# Fitting a nanobody to TusD

The target is TusD, a subunit of a sulfurtransferase complex from Pseudomonadota.

Target sequence: MIYSLLVMSPPASGSSAATAARFAQALIEAGHSIRRVFFLDEGVTCASSLAVFPQDESSGLQAWVDLAERHGVDLVLCVSSALRYGMLDNTEAERHERPCASIHPRFTISGLGQLVDATATSDRLVTFGG

Starting nanobody (VHH): QWQLVESGGGLVQAGGSLRLSCTASGRTSGIKHYGWYRQTAGNEREWVAYIIGESITLYADSVKGRFTISRDNAKNTVYLQMNSLKPEDTAVYYCAANPDGSILDRRGEYMASWGQGTPVTVSS

Here is the predicted structure of the unmutated complex.
């Protein structure tokens, strides 16, 4: 089956973002495909390369990066959410005159049309958070 | 749980419009997502539209641009405005609801609650 995921909760609160990353890994191990993971609202903070978590916690960033690098999973941040939460790539940081990018380069910033496309081209959309 | 009741179905000529309503009752504070599905005799139920939370709307390709899903939380009601109706839209239309953290499946296998359905017939 072809899946897409919608991640709306941050890695810093609750377990939904971590569960989403584990679910994505399990889908691939079960022989399913992931069309896109779309991050919305506070979920965009999953992309932060700058967040620092206590020693016994993890943002889950490496799990998402591994999915993108090893399995070609398309990781997309909603542009309005990304801007609101300071989740910038080099282009957006330059455009908005900020000192540096704040996201891992495996994430791309795009519009809500990418969620619409993901839903249209997937068998299932799984939501995490809200 | 919650109970869902659809209304607004009926007979309409091709090119016409109908507005379906689905009213939720019971412990409705747990409803995060609504969907509309439809089913013709002898076929699987198929997805028509979702509203995720209060503002994100998604549509099947076959209805995109013709149908609009919306919700009114004060009335615990979700609507499906169906314009430019075609004979292929003839089906029983079902309202469905889910809590947060749900699977939104094109066949509705994981929807937590369903209405009884409202028939729509589009004559040529």
């Amino acid at each position: 089956m072809i899946y897409s995921l919608l991640v709306m909760s941050p890695p810093a609160s609750g377990s939904s973002a971590a569960t989403a990353a584990r679910f994505a890994q399990a889908l691939i191990e079960a022989g399913h495909s992931i069309r896109r993971v779309f991050f919305l609202d506070e979920g965009v903070t999953c992309a932060s390369s700058l967040a620092v978590f206590p020693q016994d916690e993890s943002s889950g960033l490496q799990a998402w990066v591994d999915l993108a690098e090893r399995h070609g999973v398309d990781l997309v941040l909603c542009v309005s959410s990304a801007l609101r939460y300071g989740m910038l790539d080099n282009t957006e940081a330059e455009r908005h005159e900020r000192p540096c990018a704040s996201i891992h380069p495996r994430f791309t910033i795009s519009g809500l049309g990418q969620l619409v496309d993901a839903t249209a081209t997937s068998d299932r959309l799984v939501t995490f958070g809200g | 749980q919650w109970q869902l009741v659809e209304s607004g179905g009926g007979l309409v000529q091709a090119g016409g419009s109908l507005r379906l309503s689905c009213t939720a009752s019971g412990r409705t504070s747990g409803i995060k997502h609504y969907g509309w599905y439809r089913q013709t005799a002898g076929n699987e139920r198929e997805w028509v539209a979702y509203i995720i939370g209060e503002s994100i709307t998604l549509y099947a390709d076959s209805v995109k641009g013709r149908f609009t899903i919306s919700r009114d939380n004060a009335k615990n009601t979700v609507y499906l405005q169906m314009n430019s109706l075609k004979p292929e839209d003839t089906a029983v239309y079902y309202c469905a609801a889910n809590p947060d953290g749900s699977i939104l499946d094109r066949r509705g296998e994981y929807m937590a609650s369903w209405g009884q359905g409202t028939p729509v017939t589009v004559s040529s």

Numbering runs sequentially along each chain and follows no antibody scheme. The site on TusD includes a strand from R124 to F128, flanked by loop residues S122, D123, G129 and G130. Nearby are strand residues L6 and L40, loop residue M8, and a largely hydrophobic helical surface formed by L112, L115, V116, T119 and A120.

All structures and binding outcomes here are computed, and none comes from an experiment. Each variant is made from the best design so far and compared with it. Below, residues belong to the nanobody unless assigned to the target.

## 1. I56T and L104I

I56 in CDR2 rests against target L40, while L104 in CDR3 lies against target L125 and shares a backbone hydrogen bond with it. What happens with I56T and L104I together?

The pair is expected to hurt binding, so the starting design stays. No reliable pose emerges, leaving no new contacts to interpret. Added polarity at 56 or altered branching at 104 could be responsible.

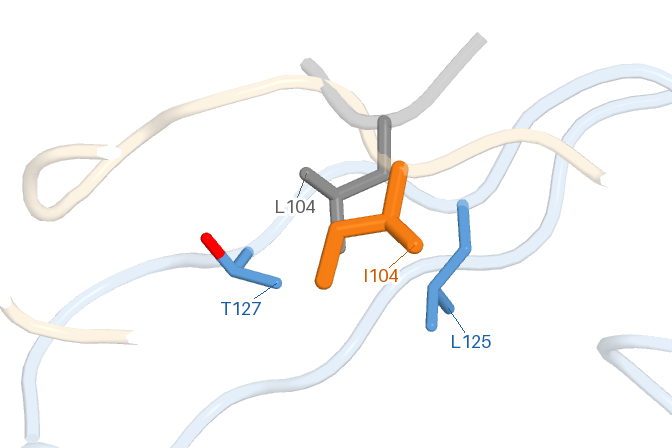
L104I is shown with the old side chain in gray, the new one in orange, and target L125 and T127 in blue. In every panel, a dashed line is a polar contact in that particular model; the text goes by what most predictions agree on, which may be fewer bonds.

## 2. Y110F

Y110 in CDR3 leans against target R124. Does it matter if Y110F removes its hydroxyl group?

The variant is predicted to bind more tightly, and Y110F is carried forward. Phenylalanine still meets target R124, suggesting that the ring is sufficient for this contact. The contacts do not explain why losing the hydroxyl is favorable.

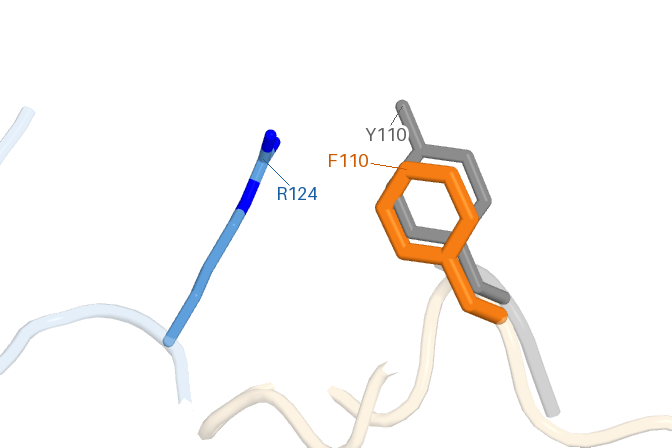
Y110F is shown beside target R124.

## 3. S102L

S102 in CDR3 hydrogen-bonds through its backbone to target T127. How does the larger, nonpolar side chain of S102L fare here?

It is predicted to destabilize the complex and is dropped. L102 only grazes target L125, V126 and T127, and the hydrogen bonding disappears. I52 also loses contact with target M8, and D105 no longer rests on target R124. Leucine's bulk may keep the loop from approaching the strand closely.

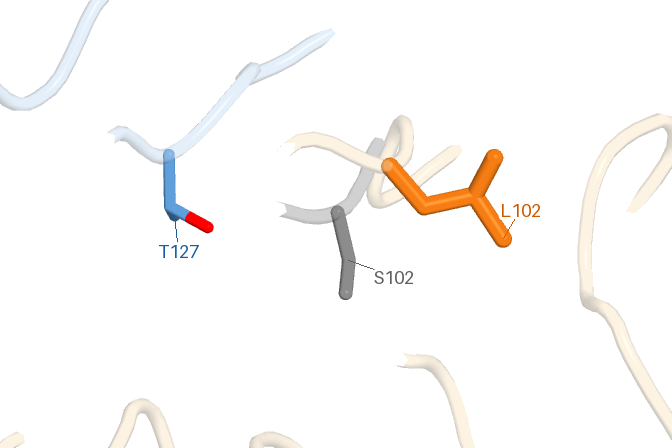
S102L is shown with target T127.

## 4. K32F

K32 in CDR1 makes only glancing contact with target G130. What follows when K32F trades its flexible, charged chain for an aromatic ring?

The replacement is predicted to boost binding greatly and is kept. F32 settles against target M8 and G129. Target T127 gains a contact with I52 and a hydrogen bond with D100, although its backbone pairing with S102 is lost. I52 also leaves target M8, and D105 eases away from target R124. The ring probably covers nonpolar surface that lysine left unused.

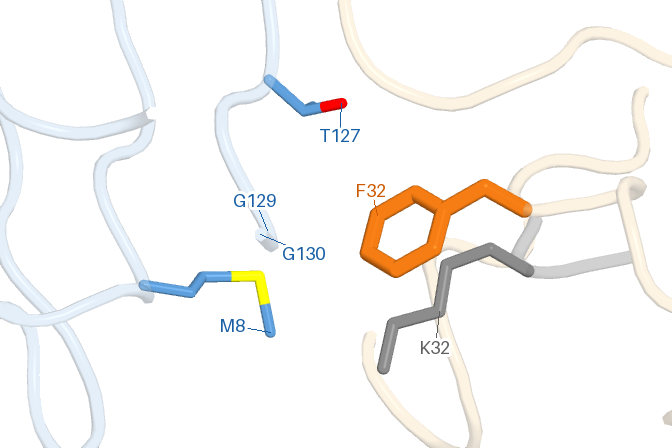
K32F is shown among target M8, T127, G129 and G130.

## 5. D105A

D105 in CDR3 formed a salt bridge with target R124 in the starting design, but now only brushes that residue and target D123. What does removing its charge with D105A do?

The variant is predicted to bind more weakly, so aspartate stays. Alanine makes the same faint contacts, which leaves the result unexplained by proximity alone. One possibility is that aspartate still attracts the target arginine, since opposite charges can interact without close packing.

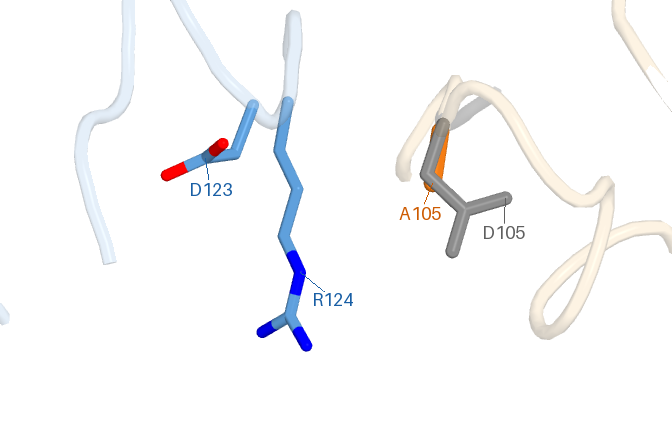
D105A is shown near target D123 and R124.

## 6. I103W and F110Q

I103 and F110, both in CDR3, press against target R124. How does the interface respond when I103W enlarges one and F110Q makes the other polar?

Together they are expected to hurt severely, and neither is kept. W103 contacts target R124 and V126, but Q110 scarcely reaches the arginine, and L104 loses its packing against target L125. Tryptophan may displace its neighbor, the lost ring at 110 may be costly, or both.

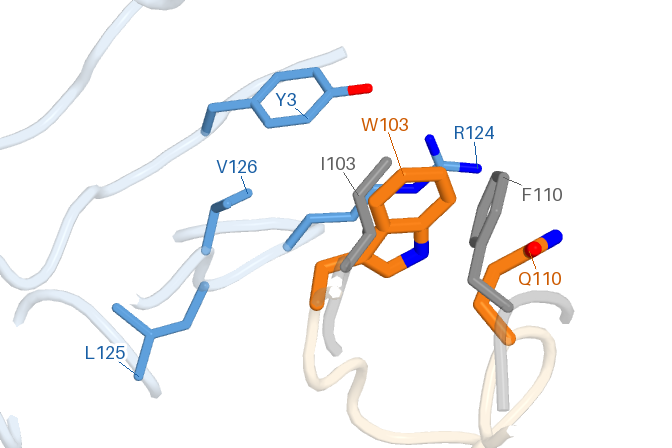
I103W and F110Q are shown with target Y3, R124, L125 and V126.

## 7. D100S and F110E

D100 in CDR3 hydrogen-bonds to target T127 and to the target backbone at G129 and G130, while touching target F128 and G129. F110 lies against target R124. What if D100S removes one negative charge and F110E introduces another?

Predicted binding diminishes sharply, and both are discarded. S100 retains only the hydrogen bond to target G129, while E110 forms a salt bridge with target R124. F32 shifts from target G129 to G130, and target T127 loses I52 but regains backbone pairing with S102. A salt bridge may be a poor substitute for a ring covering the arginine, though the two replacements cannot be judged separately.

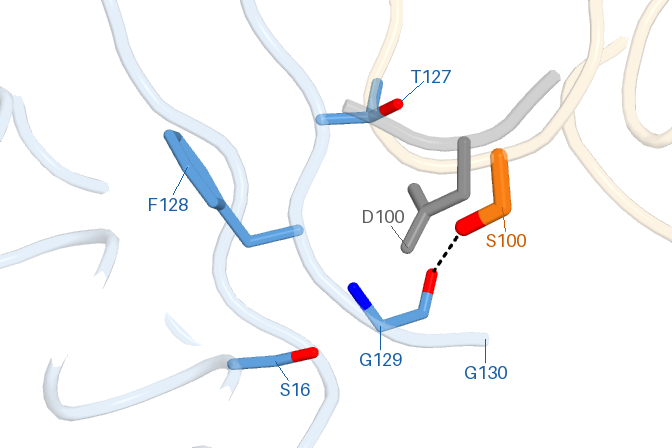
D100S is shown with target S16, T127, F128, G129 and G130.

## 8. I56L and D100P

I56 touches target L40, and D100 has its hydrogen bonds to target T127, G129 and G130. What comes of moving a side-chain branch with I56L and stiffening the loop with D100P?

The combination is predicted to stabilize the complex, and both are carried forward. L56 now meets target L112 and L115, while P100 only skims target G129. F32 moves from target G129 to G130, I52 moves from target T127 to M8, and S102 replaces G101 as the backbone partner of target T127. Leucine's reach to the helix or proline's rigidity may outweigh the lost hydrogen bonds, but neither can be credited alone.

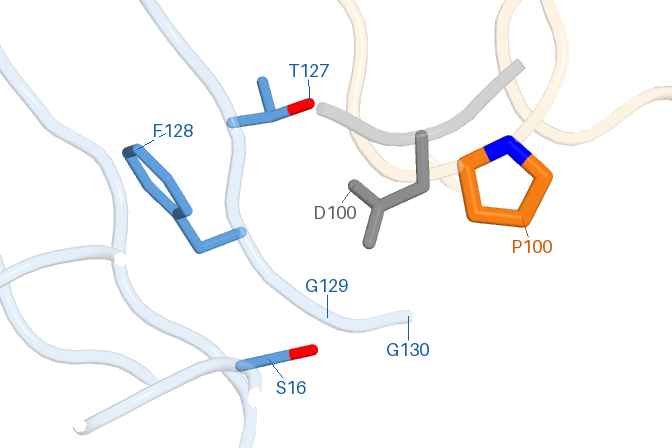
D100P is shown with target S16, T127, F128, G129 and G130.

## 9. S102G and R106K

S102 bonds through its backbone to target T127. R106 in CDR3 touches target A120 and hydrogen-bonds to its backbone. Do S102G and R106K shift the balance?

Predicted binding is essentially unchanged, and the best design so far stands. G102 preserves the backbone bonds, which need no side chain. K106 keeps the hydrogen bond to target A120 but loses the packing. Neither original side chain appears essential, although opposing effects could cancel.

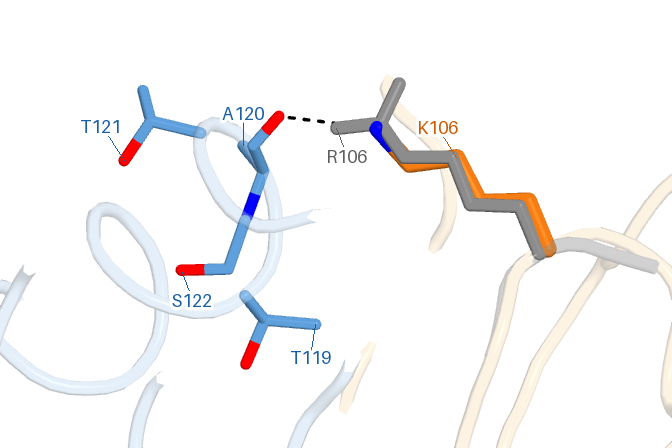
R106K is shown beside target T119, A120, T121 and S122.

## 10. L58R

L58 in CDR2 sits against target L115 and V116. What does the longer, positively charged side chain of L58R bring to this helix?

It is predicted to destabilize the complex severely, so leucine remains. The variant has no dependable pose from which to read contacts. A plausible cause is the cost of pulling a charged group out of water and onto a hydrophobic surface.

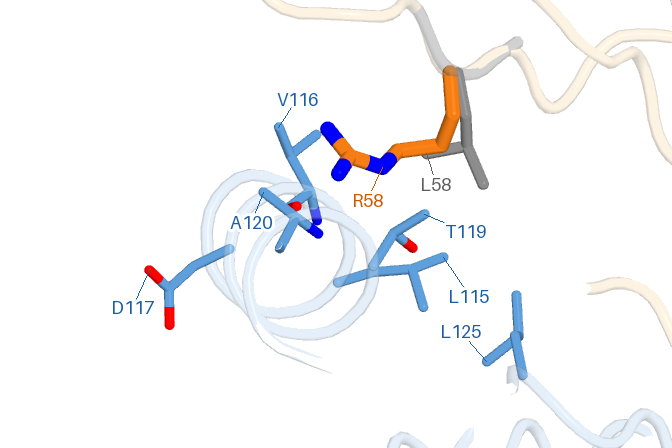
L58R, laid onto the earlier design's pose, is shown with target L115, V116, D117, T119, A120 and L125.

## 11. H33V and S102G

H33 in CDR1 touches and hydrogen-bonds to target T127, which also pairs with the backbone of S102. What happens when H33V and S102G shrink both side chains?

This variant is predicted to bind more tightly and becomes the best design so far. V33 contacts target T127 without a hydrogen bond, and G102 only brushes the strand. F32 gains target T127 and G129, and I52 trades target M8 for T127, while L56 loses target L112 and L58 loses target V116. Smaller residues may let their neighbors close around the threonine. S102G appeared earlier in a neutral pair, which hints at a role for valine without isolating it.

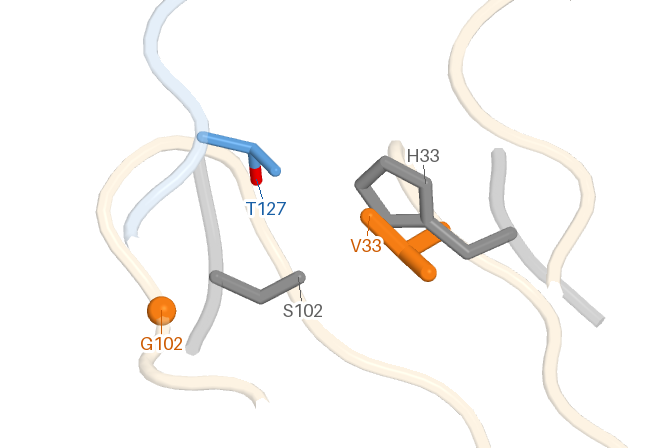
S102G and H33V are shown around target T127.

## 12. R106N

R106 now lies at the fringe of target A120, S122 and D123. Does the shorter, uncharged side chain of R106N make a difference?

It is expected neither to help nor to hurt, and arginine is retained. N106 grazes only target D123, while P100 gains contact with target G129. Position 106 probably contributes little in this arrangement.

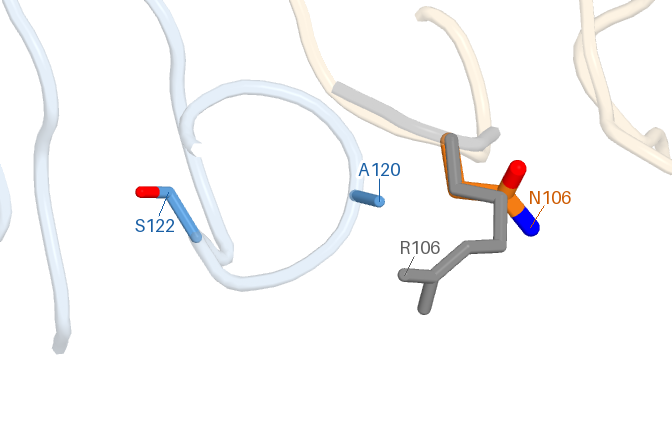
R106N is shown near target A120 and S122.

## 13. L104E

L104 pairs its backbone with target L125 and lays its side chain against target L125 and T127. How does L104E, similar in size but charged, compare?

The replacement is predicted to diminish binding and is set aside. The backbone hydrogen bond survives, but the side-chain packing does not. This suggests that nonpolar contact here adds something beyond backbone pairing.

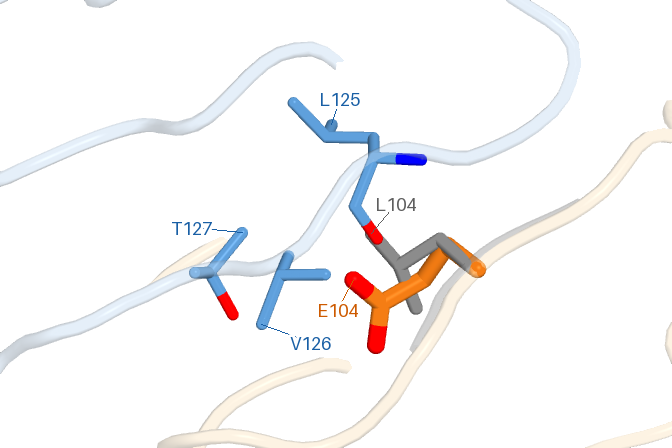
L104E is shown with target L125, V126 and T127.

## 14. L104G

L104 still rests on target L125 and T127, with its backbone bonded to the former. What if L104G removes the side chain altogether?

The variant is predicted to bind far more weakly, so leucine stays. Its position on the target cannot be modelled with confidence. Glycine probably sacrifices hydrophobic contact and also loosens the segment that pairs with the strand.

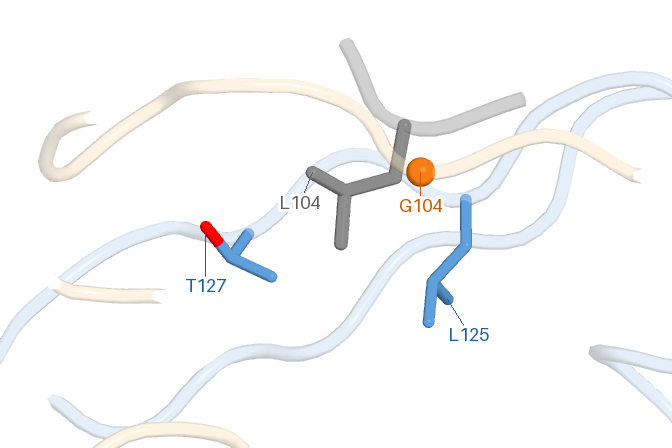
L104G is shown beside target L125 and T127.

## 15. L56V and L104F

L56 nestles among target L6, L40 and L115, while L104 contacts target L125 and T127. What results when L56V shortens one and L104F enlarges the other, with both remaining hydrophobic?

The pair is expected to hurt greatly and is not kept. V56 hardly reaches target L40, L112 and L115. F104 holds the backbone bond and its contact with target T127 but loses packing against target L125, and V33 leaves target T127. L58 gains target V116 and T119, and I103 gains target V126, evidently without compensating. Shape seems to matter beyond hydrophobicity, though either replacement could dominate.

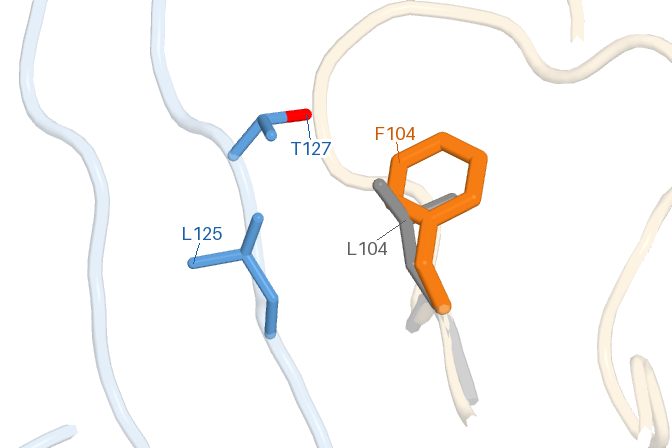
L104F is shown with target L125 and T127.

## The resulting design

The best design overall is variant 11, which carries K32F, H33V, I56L, D100P, S102G and Y110F. It is predicted to bind far more tightly than the start, and its interface is modelled with confidence.

Its sequence is: QWQLVESGGGLVQAGGSLRLSCTASGRTSGIFVYGWYRQTAGNEREWVAYIIGESLTLYADSVKGRFTISRDNAKNTVYLQMNSLKPEDTAVYYCAANPPGGILDRRGEFMASWGQGTPVTVSS

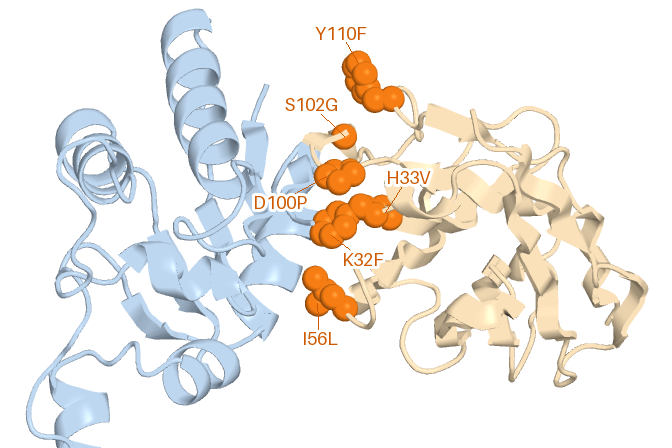
The whole final complex is shown with the target in pale blue, the binder in pale orange, and side chains that differ from the start as orange spheres.

## What TusD wants from a binder

The predictions favor backbone pairing with the target strand, surrounded by well-fitted nonpolar side chains. G101 pairs with target T127 and L104 with target L125, and every variant that replaces L104 fares worse. Phenylalanine is favored at 32, against target M8 and T127 to G129, and at 110, where it joins I103 against target R124. Aspartate is preferred to alanine nearby at 105.

I52, L56 and L58 cover the patch formed by target L6, L40 and L115, while framework residue W47 meets target T119. V33, L56, P100 and G102 are supported only as parts of combinations, and position 106 appears tolerant.

The predictions argue against arginine at 58, leucine's bulk at 102, and glutamate or glycine at 104. Less directly, paired replacements caution against polar residues at 110, tryptophan at 103 and shorter side chains at 56.